Side-chain replacements in a minibinder against a Photobacterium methyltransferase

The target was methylated-DNA--[protein]-cysteine S-methyltransferase from Photobacterium.

Target sequence: MAVMMYYDVIDTVLGKIYLLADSKGLRQLTVGSAGFCPDSSWEHDPDAMKPYTNQLTEYLSGKRQKFTIPLAPQGTPFQQQVWQTLTEIPFGETFNYQQIADKLGTSNAAPAIGITRNVNPIPIIIPCHRVLNSNNSLCNYRYGQEVVSQLLALESGQLSLIPTIIK

Starting binder sequence: SDWEVSPEPFSPRQIAIFTPIAYGMLGDIRDMRRQGDDRGFIRELADQTDSLLARLLRDARAYGDEALARRLEEWQRILARLQAQL

The predicted pose of the binder on its target:
């Protein structure tokens, strides 16, 4: 049964971040560029999205290290296995591709793992930014290596990615 | 590159699992181009997909699956056209 898709957006140092969910859980996270438009079939519902936007805001401000929100990324069983493996990388740590392949028990499948990491529909929360190349250099990232560097700097305690409001 | 190493052949089960992933990337790359996503990232994704298709094709032929091999060759041609537009 198709269910209503809800979304909200938050303003961050990374730009606008759009979150999309349905009754199963969070489906998608998009770092929006200028001109990005939510699908017209999505309902803007900040109240329904509050559990997701609250946790993301806490993470981006450095106040949260683990997410407890339900995740429902669309994908094959293999893709979901890869994304689940990524969620096991602890906050502030990084793994290289060999370590990911070893955890999956499929070291001969590096291209499929690489593709799957790179098409992660819920970046940040499924922490593909915590994966490095086997030589420990930064991987390419859909939203640019600057976003990866900022997320890693946040996780090392160096910055907040939510604009500070002076009180 | 991490995915350029040619490890042991895919099993028939692995071929079945990875083939839909390779096929899905054709649509994803097309969509990312239309959305104006980072060109270097799209190029790397296309290179990863090309490597996966080549590997699947080699192993499908070794297994004797001619119907799959013909489909994979068609998908390689589609990907080549997408790559030429990057």
């Amino acid at each position: 049964m198709a269910v209503m898709m809800y979304y909200d957006v938050i303003d961050t140092v990374l730009g606008k971040i759009y979150l999309l969910a349905d009754s199963k859980g969070l489906r998608q996270l998009t770092v929006g560029s200028a001109g990005f438009c939510p699908d017209s079939s999505w309902e803007h519902d900040p109240d329904a999205m509050k559990p997701y936007t609250n946790q993301l805001t806490e993470y981006l401000s450095g106040k949260r290290q683990k997410f407890t929100i339900p995740l429902a990324p669309q994908g094959t069983p293999f893709q979901q296995q890869v994304w689940q493996t990524l969620t096991e990388i602890p906050f502030g740590e990084t793994f290289n591709y060999q370590q990911i392949a070893d955890k999956l028990g499929t070291s001969n499948a590096a291209p499929a793992i690489g593709i799957t990491r790179n098409v992660n529909p819920i970046p940040i929360i499924i922490p593909c930014h915590r994966v490095l190349n086997s030589n420990n250099s930064l991987c390419n990232y859909r939203y640019g290596q600057e976003v990866v560097s900022q997320l890693l700097a946040l996780e090392s305690g160096q910055l907040s990615l939510i604009p500070t409001i002076i009180k | 590159s991490d995915w350029e190493v040619s490890p042991e052949p895919f099993s028939p089960r692995q071929i079945a699992i990875f083939t839909p992933i390779a096929y899905g990337m054709l649509g994803d790359i097309r969509d990312m181009r239309r959305q104006g996503d980072d060109r270097g990232f799209i190029r790397e994704l296309a290179d990863q997909t090309d490597s996966l298709l080549a590997r699947l094709l080699r192993d499908a032929r070794a297994y004797g699956d001619e119907a799959l091999a013909r489909r994979l060759e068609e998908w390689q041609r589609i990907l080549a056209r997408l790559q030429a537009q990057l």

All structures and binding effects described here were computed, and none was measured.

In the presence of threonine in place of the binder's Ser11, predicted binding to the target appeared essentially unaffected. This position lay in a loop, where neither serine nor threonine kept a stable contact with the target, so the added methyl group presumably had nothing to engage. The starting design remained the current lead.

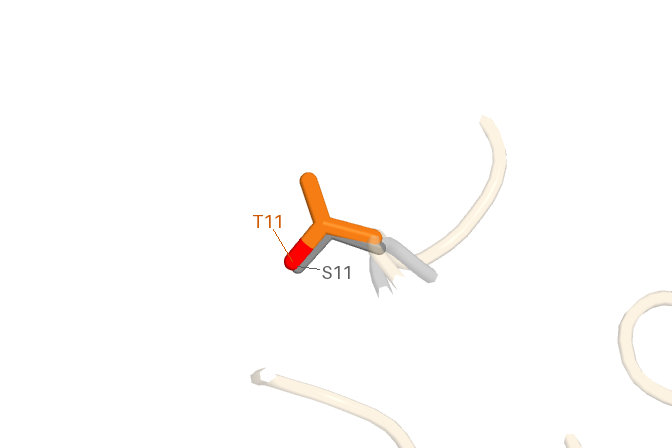
Threonine in place of Ser11, with the old side chain in gray and the new one in orange; target residues, blue in the close-ups, were too distant to be drawn here. Throughout, dashed lines are the polar contacts of just the one model drawn; a bond that most other predictions lack is treated as absent in the text.

With glutamine in place of Asp31 and phenylalanine in place of Met32, both in helix 1, the binder was predicted to bind more tightly. Position 31 had no lasting contact before or after the change. Met32 had only grazed the target's Val119 and Arg142, whereas Phe32 rested against both, and the binder's Asp37 also came to lie against Arg142. A broad aromatic ring suits the surfaces of valine and arginine, which could explain the gain, although the replacements were not tested separately. Both were carried forward.

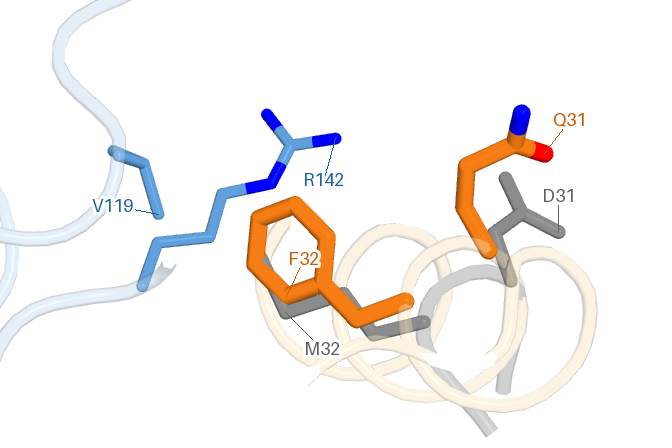
Phenylalanine in place of Met32 and glutamine in place of Asp31, with target Val119 and Arg142.

For the variant with histidine in place of Gln48 and isoleucine in place of Leu52, computed affinity fell sharply relative to the current lead. Both positions were in helix 2. Gln48 had lain against the target's Ile115 and hydrogen-bonded to its Asn118, and His48 did neither, while Ile52 preserved the leucine's contact with Ile115. The binder also shifted on the target, and its Pro9 and Phe10 lost their hold on target Asn108. The rigid imidazole may have been unable to match glutamine's reach, but a cost from Ile52 could not be excluded. Neither replacement was kept.

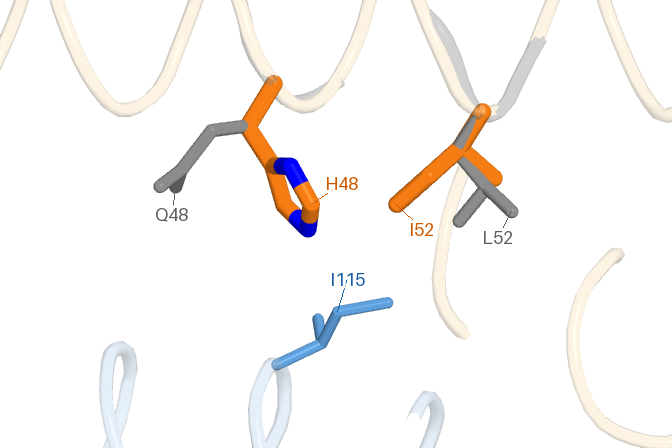
Histidine in place of Gln48 and isoleucine in place of Leu52 near target Ile115, with the old binder superimposed on the new pose.

Once valine was put in place of Phe32 and histidine in place of Gln48, binding was expected to decrease greatly. This variant could not be placed reliably on the target, so its contacts offered no explanation. It lacked both the ring that had covered target Val119 and Arg142 and the amide that had bonded to target Asn118, and either loss may have contributed. The current lead was retained.

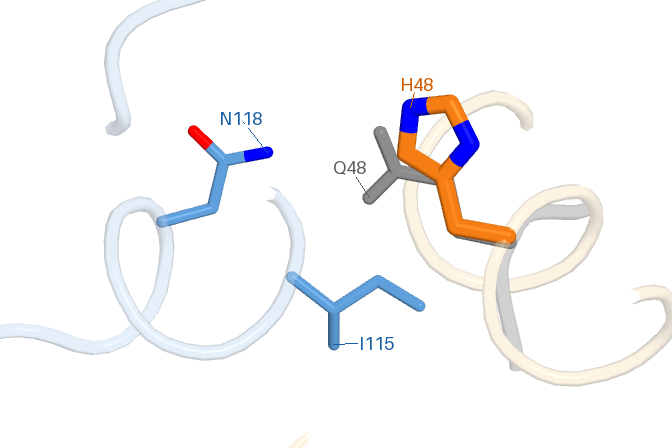
Histidine in place of Gln48, with target Ile115 and Asn118.

The modelled grip of the variant with threonine in place of Gln48 loosened. The shorter side chain only brushed target Ile115 and made no hydrogen bond to Asn118. The binder changed position as well, losing the hydrogen bonds between its Asp2 and target Ser134. Because this replacement was made alone, it suggested that polarity was not enough at position 48 and that glutamine's length and terminal amide mattered. Gln48 was kept.

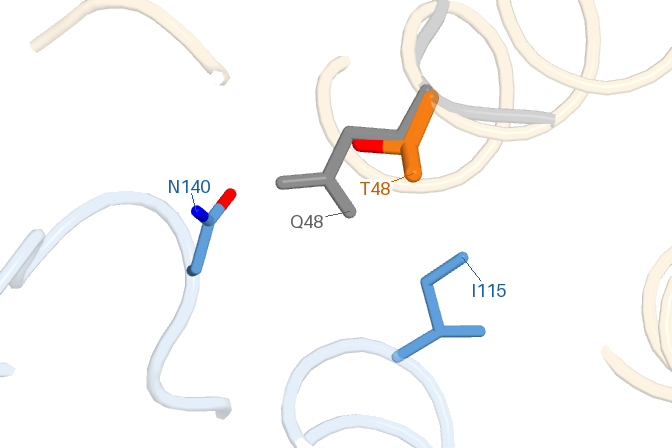
Threonine in place of Gln48 near target Ile115 and Asn140, with the old binder superimposed on the new pose.

Isoleucine in place of Phe10, together with arginine in place of Gln48, seemed to diminish predicted affinity severely. In the loop before helix 1, Phe10 had leaned on target Asn108, a contact that Ile10 did not maintain. Arg48 left target Ile115 and Asn118 for Leu138 and the backbone of Asn136, and the binder settled differently. Arginine was perhaps too long for the site that glutamine had occupied, though the loop replacement may have shared the cost. The variant was set aside.

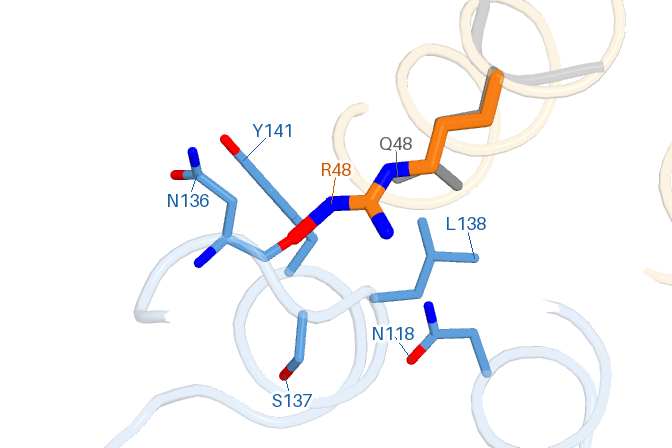
Arginine in place of Gln48 with target Asn118, Asn136, Ser137, Leu138 and Tyr141, the old binder being superimposed on the new pose.

In the presence of lysine in place of Asp2, computed binding appeared about the same. Asp2, in the binder's N-terminal loop, had touched target Tyr97 and Ser134 and hydrogen-bonded to the serine's side chain and backbone. Lys2 kept none of these contacts. Hydrogen bonds at a chain end often contribute little because water competes for them, which may have been the case here. The current lead kept Asp2.

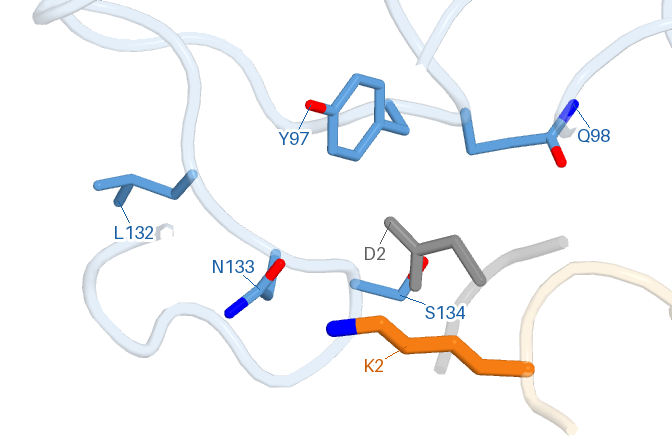
Lysine in place of Asp2, with target Tyr97, Gln98, Leu132, Asn133 and Ser134.

With aspartate in place of Phe41 and tyrosine in place of Arg55, both in helix 2, the binder was predicted to bind far less tightly. Phe41 had nestled among target Asn118, Asn140, Tyr141 and Arg142, of which Asp41 reached only Tyr141. Tyr55 lay against target Pro111, whereas Arg55 had skimmed Asn108, and the binder as a whole moved. A short, charged carboxylate was probably a poor substitute for the large ring, although its effect was not isolated. Both replacements were dropped.

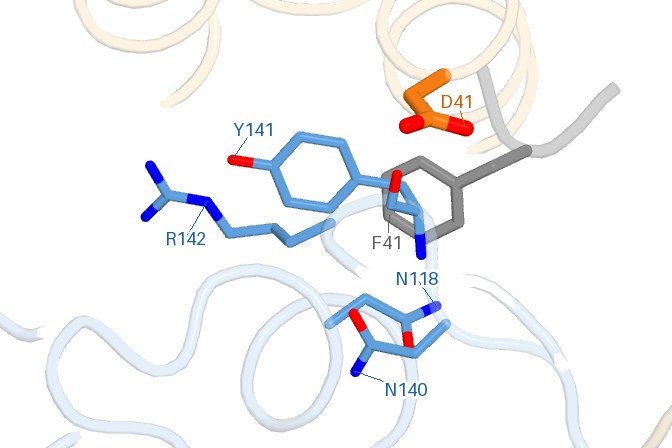
Aspartate in place of Phe41, with target Asn118, Asn140, Tyr141 and Arg142.

For the variant with methionine in place of Asp2 and glutamine in place of Phe41, predicted affinity fell steeply. No dependable bound arrangement emerged from which to read new contacts. Since position 2 had already tolerated losing its hydrogen bonds to target Ser134, removal of the ring at position 41 was the likelier cause, though methionine may have had an effect of its own. The current lead was unchanged.

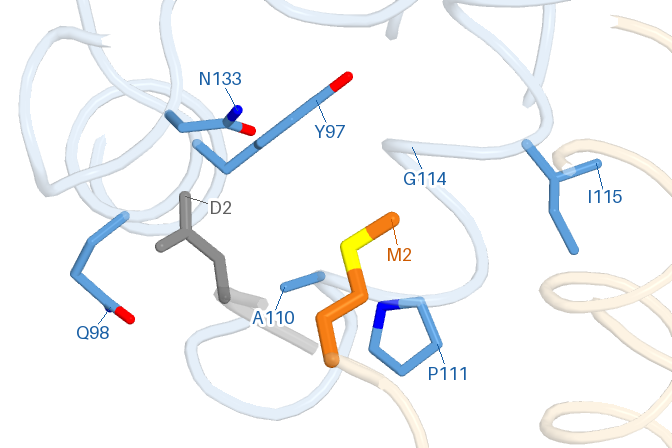
Methionine in place of Asp2, with the variant superimposed on the earlier design's pose near target residues including Tyr97, Ala110 and Pro111.

Once lysine was put in place of Asp28, binding was expected to increase greatly relative to the current lead. From helix 1, the aspartate had scarcely reached target Val119, whereas the lysine lay against it. Lysine's chain of methylene groups offered a plausibly better partner for valine than a carboxylate did. The charge reversal may also have helped, but no new salt bridge appeared, and the contacts only partly explained so large a gain. This variant became the current lead.

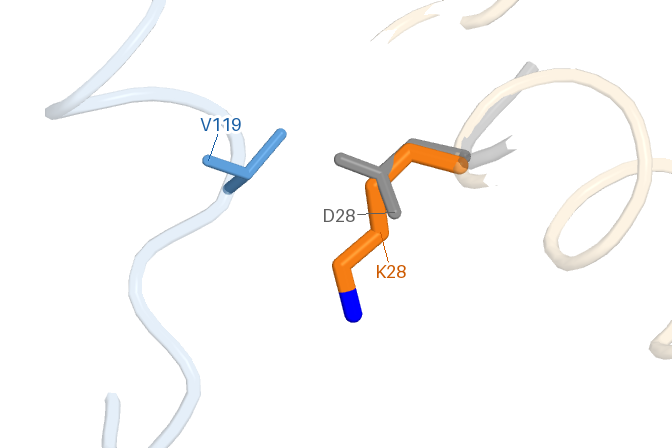
Lysine in place of Asp28, with target Val119.

The modelled grip of the variant with tyrosine in place of Ile21 and glutamine in place of Asp37 loosened drastically. In helix 1, Tyr21 kept the isoleucine's contacts with target Phe78 and Gln79, reached Ile115 and hydrogen-bonded to Thr116, but the binder's Ile17 came away from Phe78. In the loop between the helices, Gln37 still touched target Arg142 but could not form the aspartate's salt bridge, and the binder's Gln35 lost its hydrogen bond to that arginine. The missing charge, crowding by the tyrosine, or both may have outweighed the added contacts. Neither replacement was adopted.

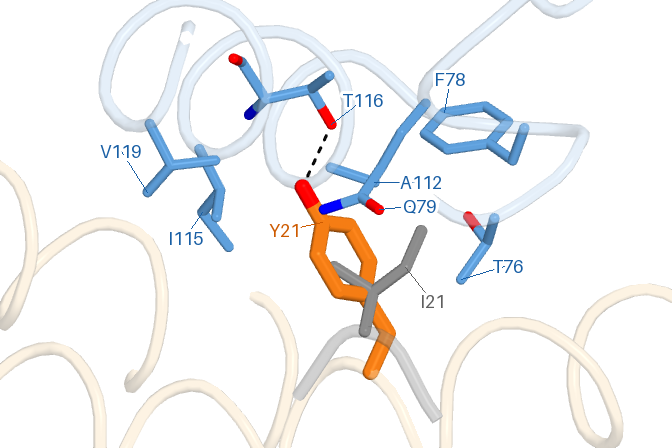
Tyrosine in place of Ile21, with target residues including Phe78, Gln79, Ile115 and Thr116.

Alanine in place of Met25, together with methionine in place of Arg55, seemed to enhance computed affinity. In helix 1, Met25 had contacted target Ile115 and Val119, while Ala25 touched only Ile115. Position 55 stayed in marginal contact with target Asn108 and Pro111. Elsewhere, the binder's Ile21 reached Ile115, and its Asp38 met target Gly144 and formed a backbone-to-backbone hydrogen bond with Arg142, although its Glu44 lost a hydrogen bond to target Asn140. The small alanine may have let the binder sit closer, but the gain belonged to the pair, and both entered the current lead.

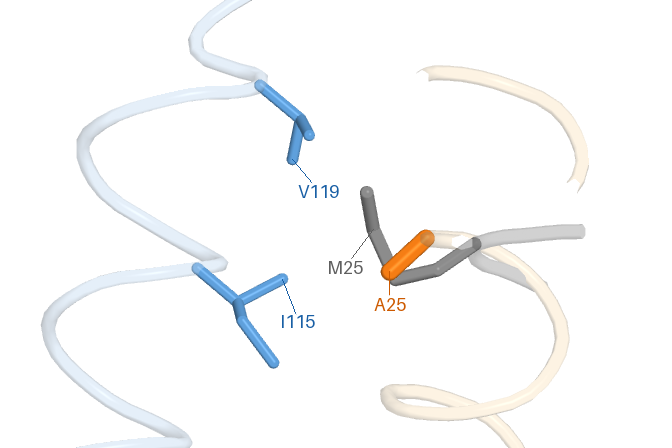
Alanine in place of Met25, with target Ile115 and Val119.

In the presence of glutamate in place of Phe18 and glutamine in place of Phe41, predicted binding appeared greatly diminished. Phe18, in helix 1, had covered the nonpolar patch of target Phe78, Ala109 and Ala112. Glu18 hardly engaged it, and the binder's Gln14 lost its hydrogen bond to target Asn108. Gln41 retained the neighbors of Phe41 and added a hydrogen bond to the backbone of target Asn118. A charge at the nonpolar patch was a plausible cause, but Gln41 had also appeared in an earlier poor variant and may have contributed. Both were discarded.

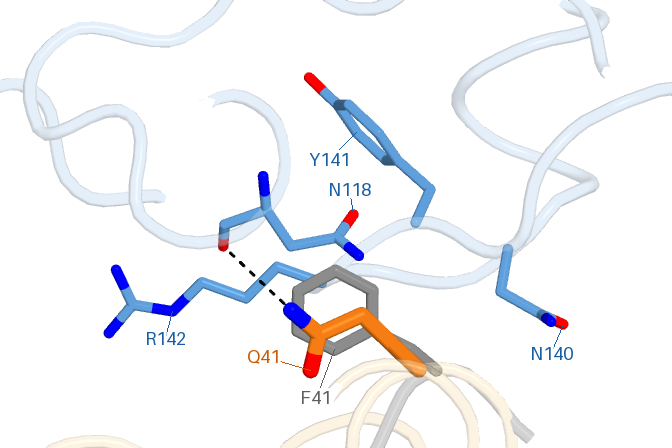
Glutamine in place of Phe41, with target Asn118, Asn140, Tyr141 and Arg142.

With histidine in place of Phe41, the binder was predicted to bind about as tightly as the current lead. His41 maintained the contacts with target Asn118, Asn140, Tyr141 and Arg142 and hydrogen-bonded to the Asn118 backbone, while the binder's Leu45 reached target Val119. A flat ring thus seemed to suit this site even when polar, with the new bond perhaps only repaying the cost of removing water from histidine. Phe41 was retained.

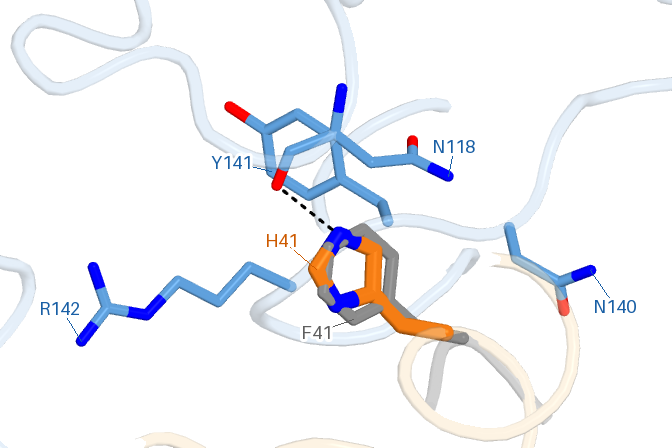
Histidine in place of Phe41, with target Asn118, Asn140, Tyr141 and Arg142.

For the variant with valine in place of both Ala25 and Phe32, computed affinity fell. Val25 touched target Ile115 as alanine had, but Val32 lost the ring's contact with target Arg142. New hydrogen bonds from the binder's Gln14 and Glu44 to target Thr106 and Asn140, respectively, did not make up the difference. Valine was probably too short at position 32, and extra bulk at position 25 may also have hurt. The variant was not carried forward.

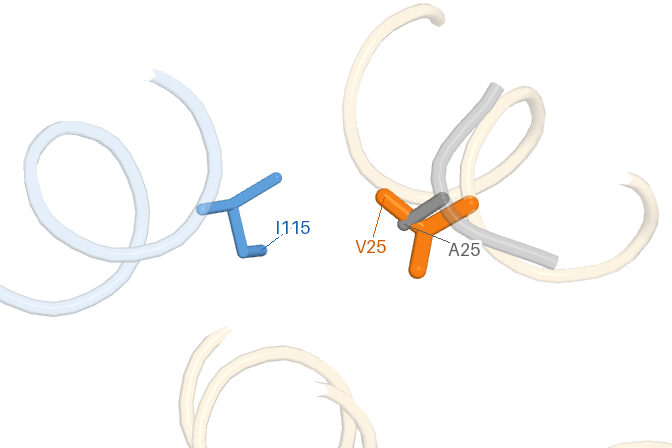
Valine in place of Ala25, with target Ile115.

Once aspartate was put in place of Glu44, binding was expected to stay roughly level with the current lead. Both acids lay against target Asn140 from helix 2. Asp44 also hydrogen-bonded to it, as did the backbone of the binder's Gly40, but these bonds may simply have replaced similar ones to water. Glu44 stayed in place.

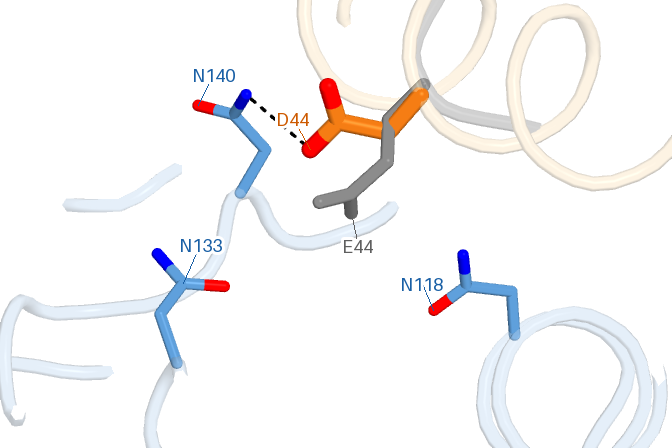
Aspartate in place of Glu44, with target Asn118, Asn133 and Asn140.

The best design overall carried alanine in place of Met25, lysine in place of Asp28, glutamine in place of Asp31, phenylalanine in place of Met32 and methionine in place of Arg55. Its predicted binding was far better than that of the starting design, and its interface was modelled with confidence.

Final binder sequence: SDWEVSPEPFSPRQIAIFTPIAYGALGKIRQFRRQGDDRGFIRELADQTDSLLAMLLRDARAYGDEALARRLEEWQRILARLQAQL

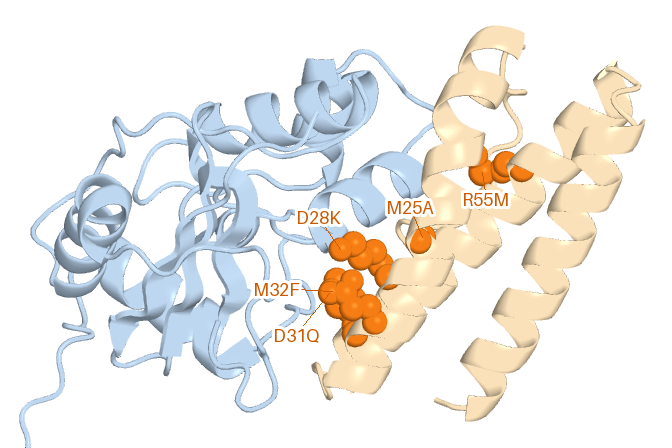
The whole final complex, with the target in pale blue, the binder in pale orange and the side chains that differ from the start as orange spheres.

Taken together, the predictions favored a binder that covered the target's nonpolar surface from Phe78 to Ile115 and Val119 while engaging Asn118 and Arg142. Single replacements supported glutamine at binder position 48, whose amide reached target Asn118, and lysine over aspartate at position 28, beside target Val119. Position 41 accepted a flat ring, either phenylalanine or histidine. Paired replacements pointed, less certainly, to nonpolar Phe18 and Ile21 against target Phe78, a small residue at position 25, and an aromatic ring at 32 and an acid at 37 around target Arg142.

The predictions disfavored variants with threonine, histidine or arginine at binder position 48, aspartate or glutamine at 41, glutamate at 18, valine at 32, or tyrosine at 21 combined with glutamine at 37. Single replacements at positions 2, 11 and 44 made little difference, and added hydrogen bonds were not in themselves a sign of tighter predicted binding.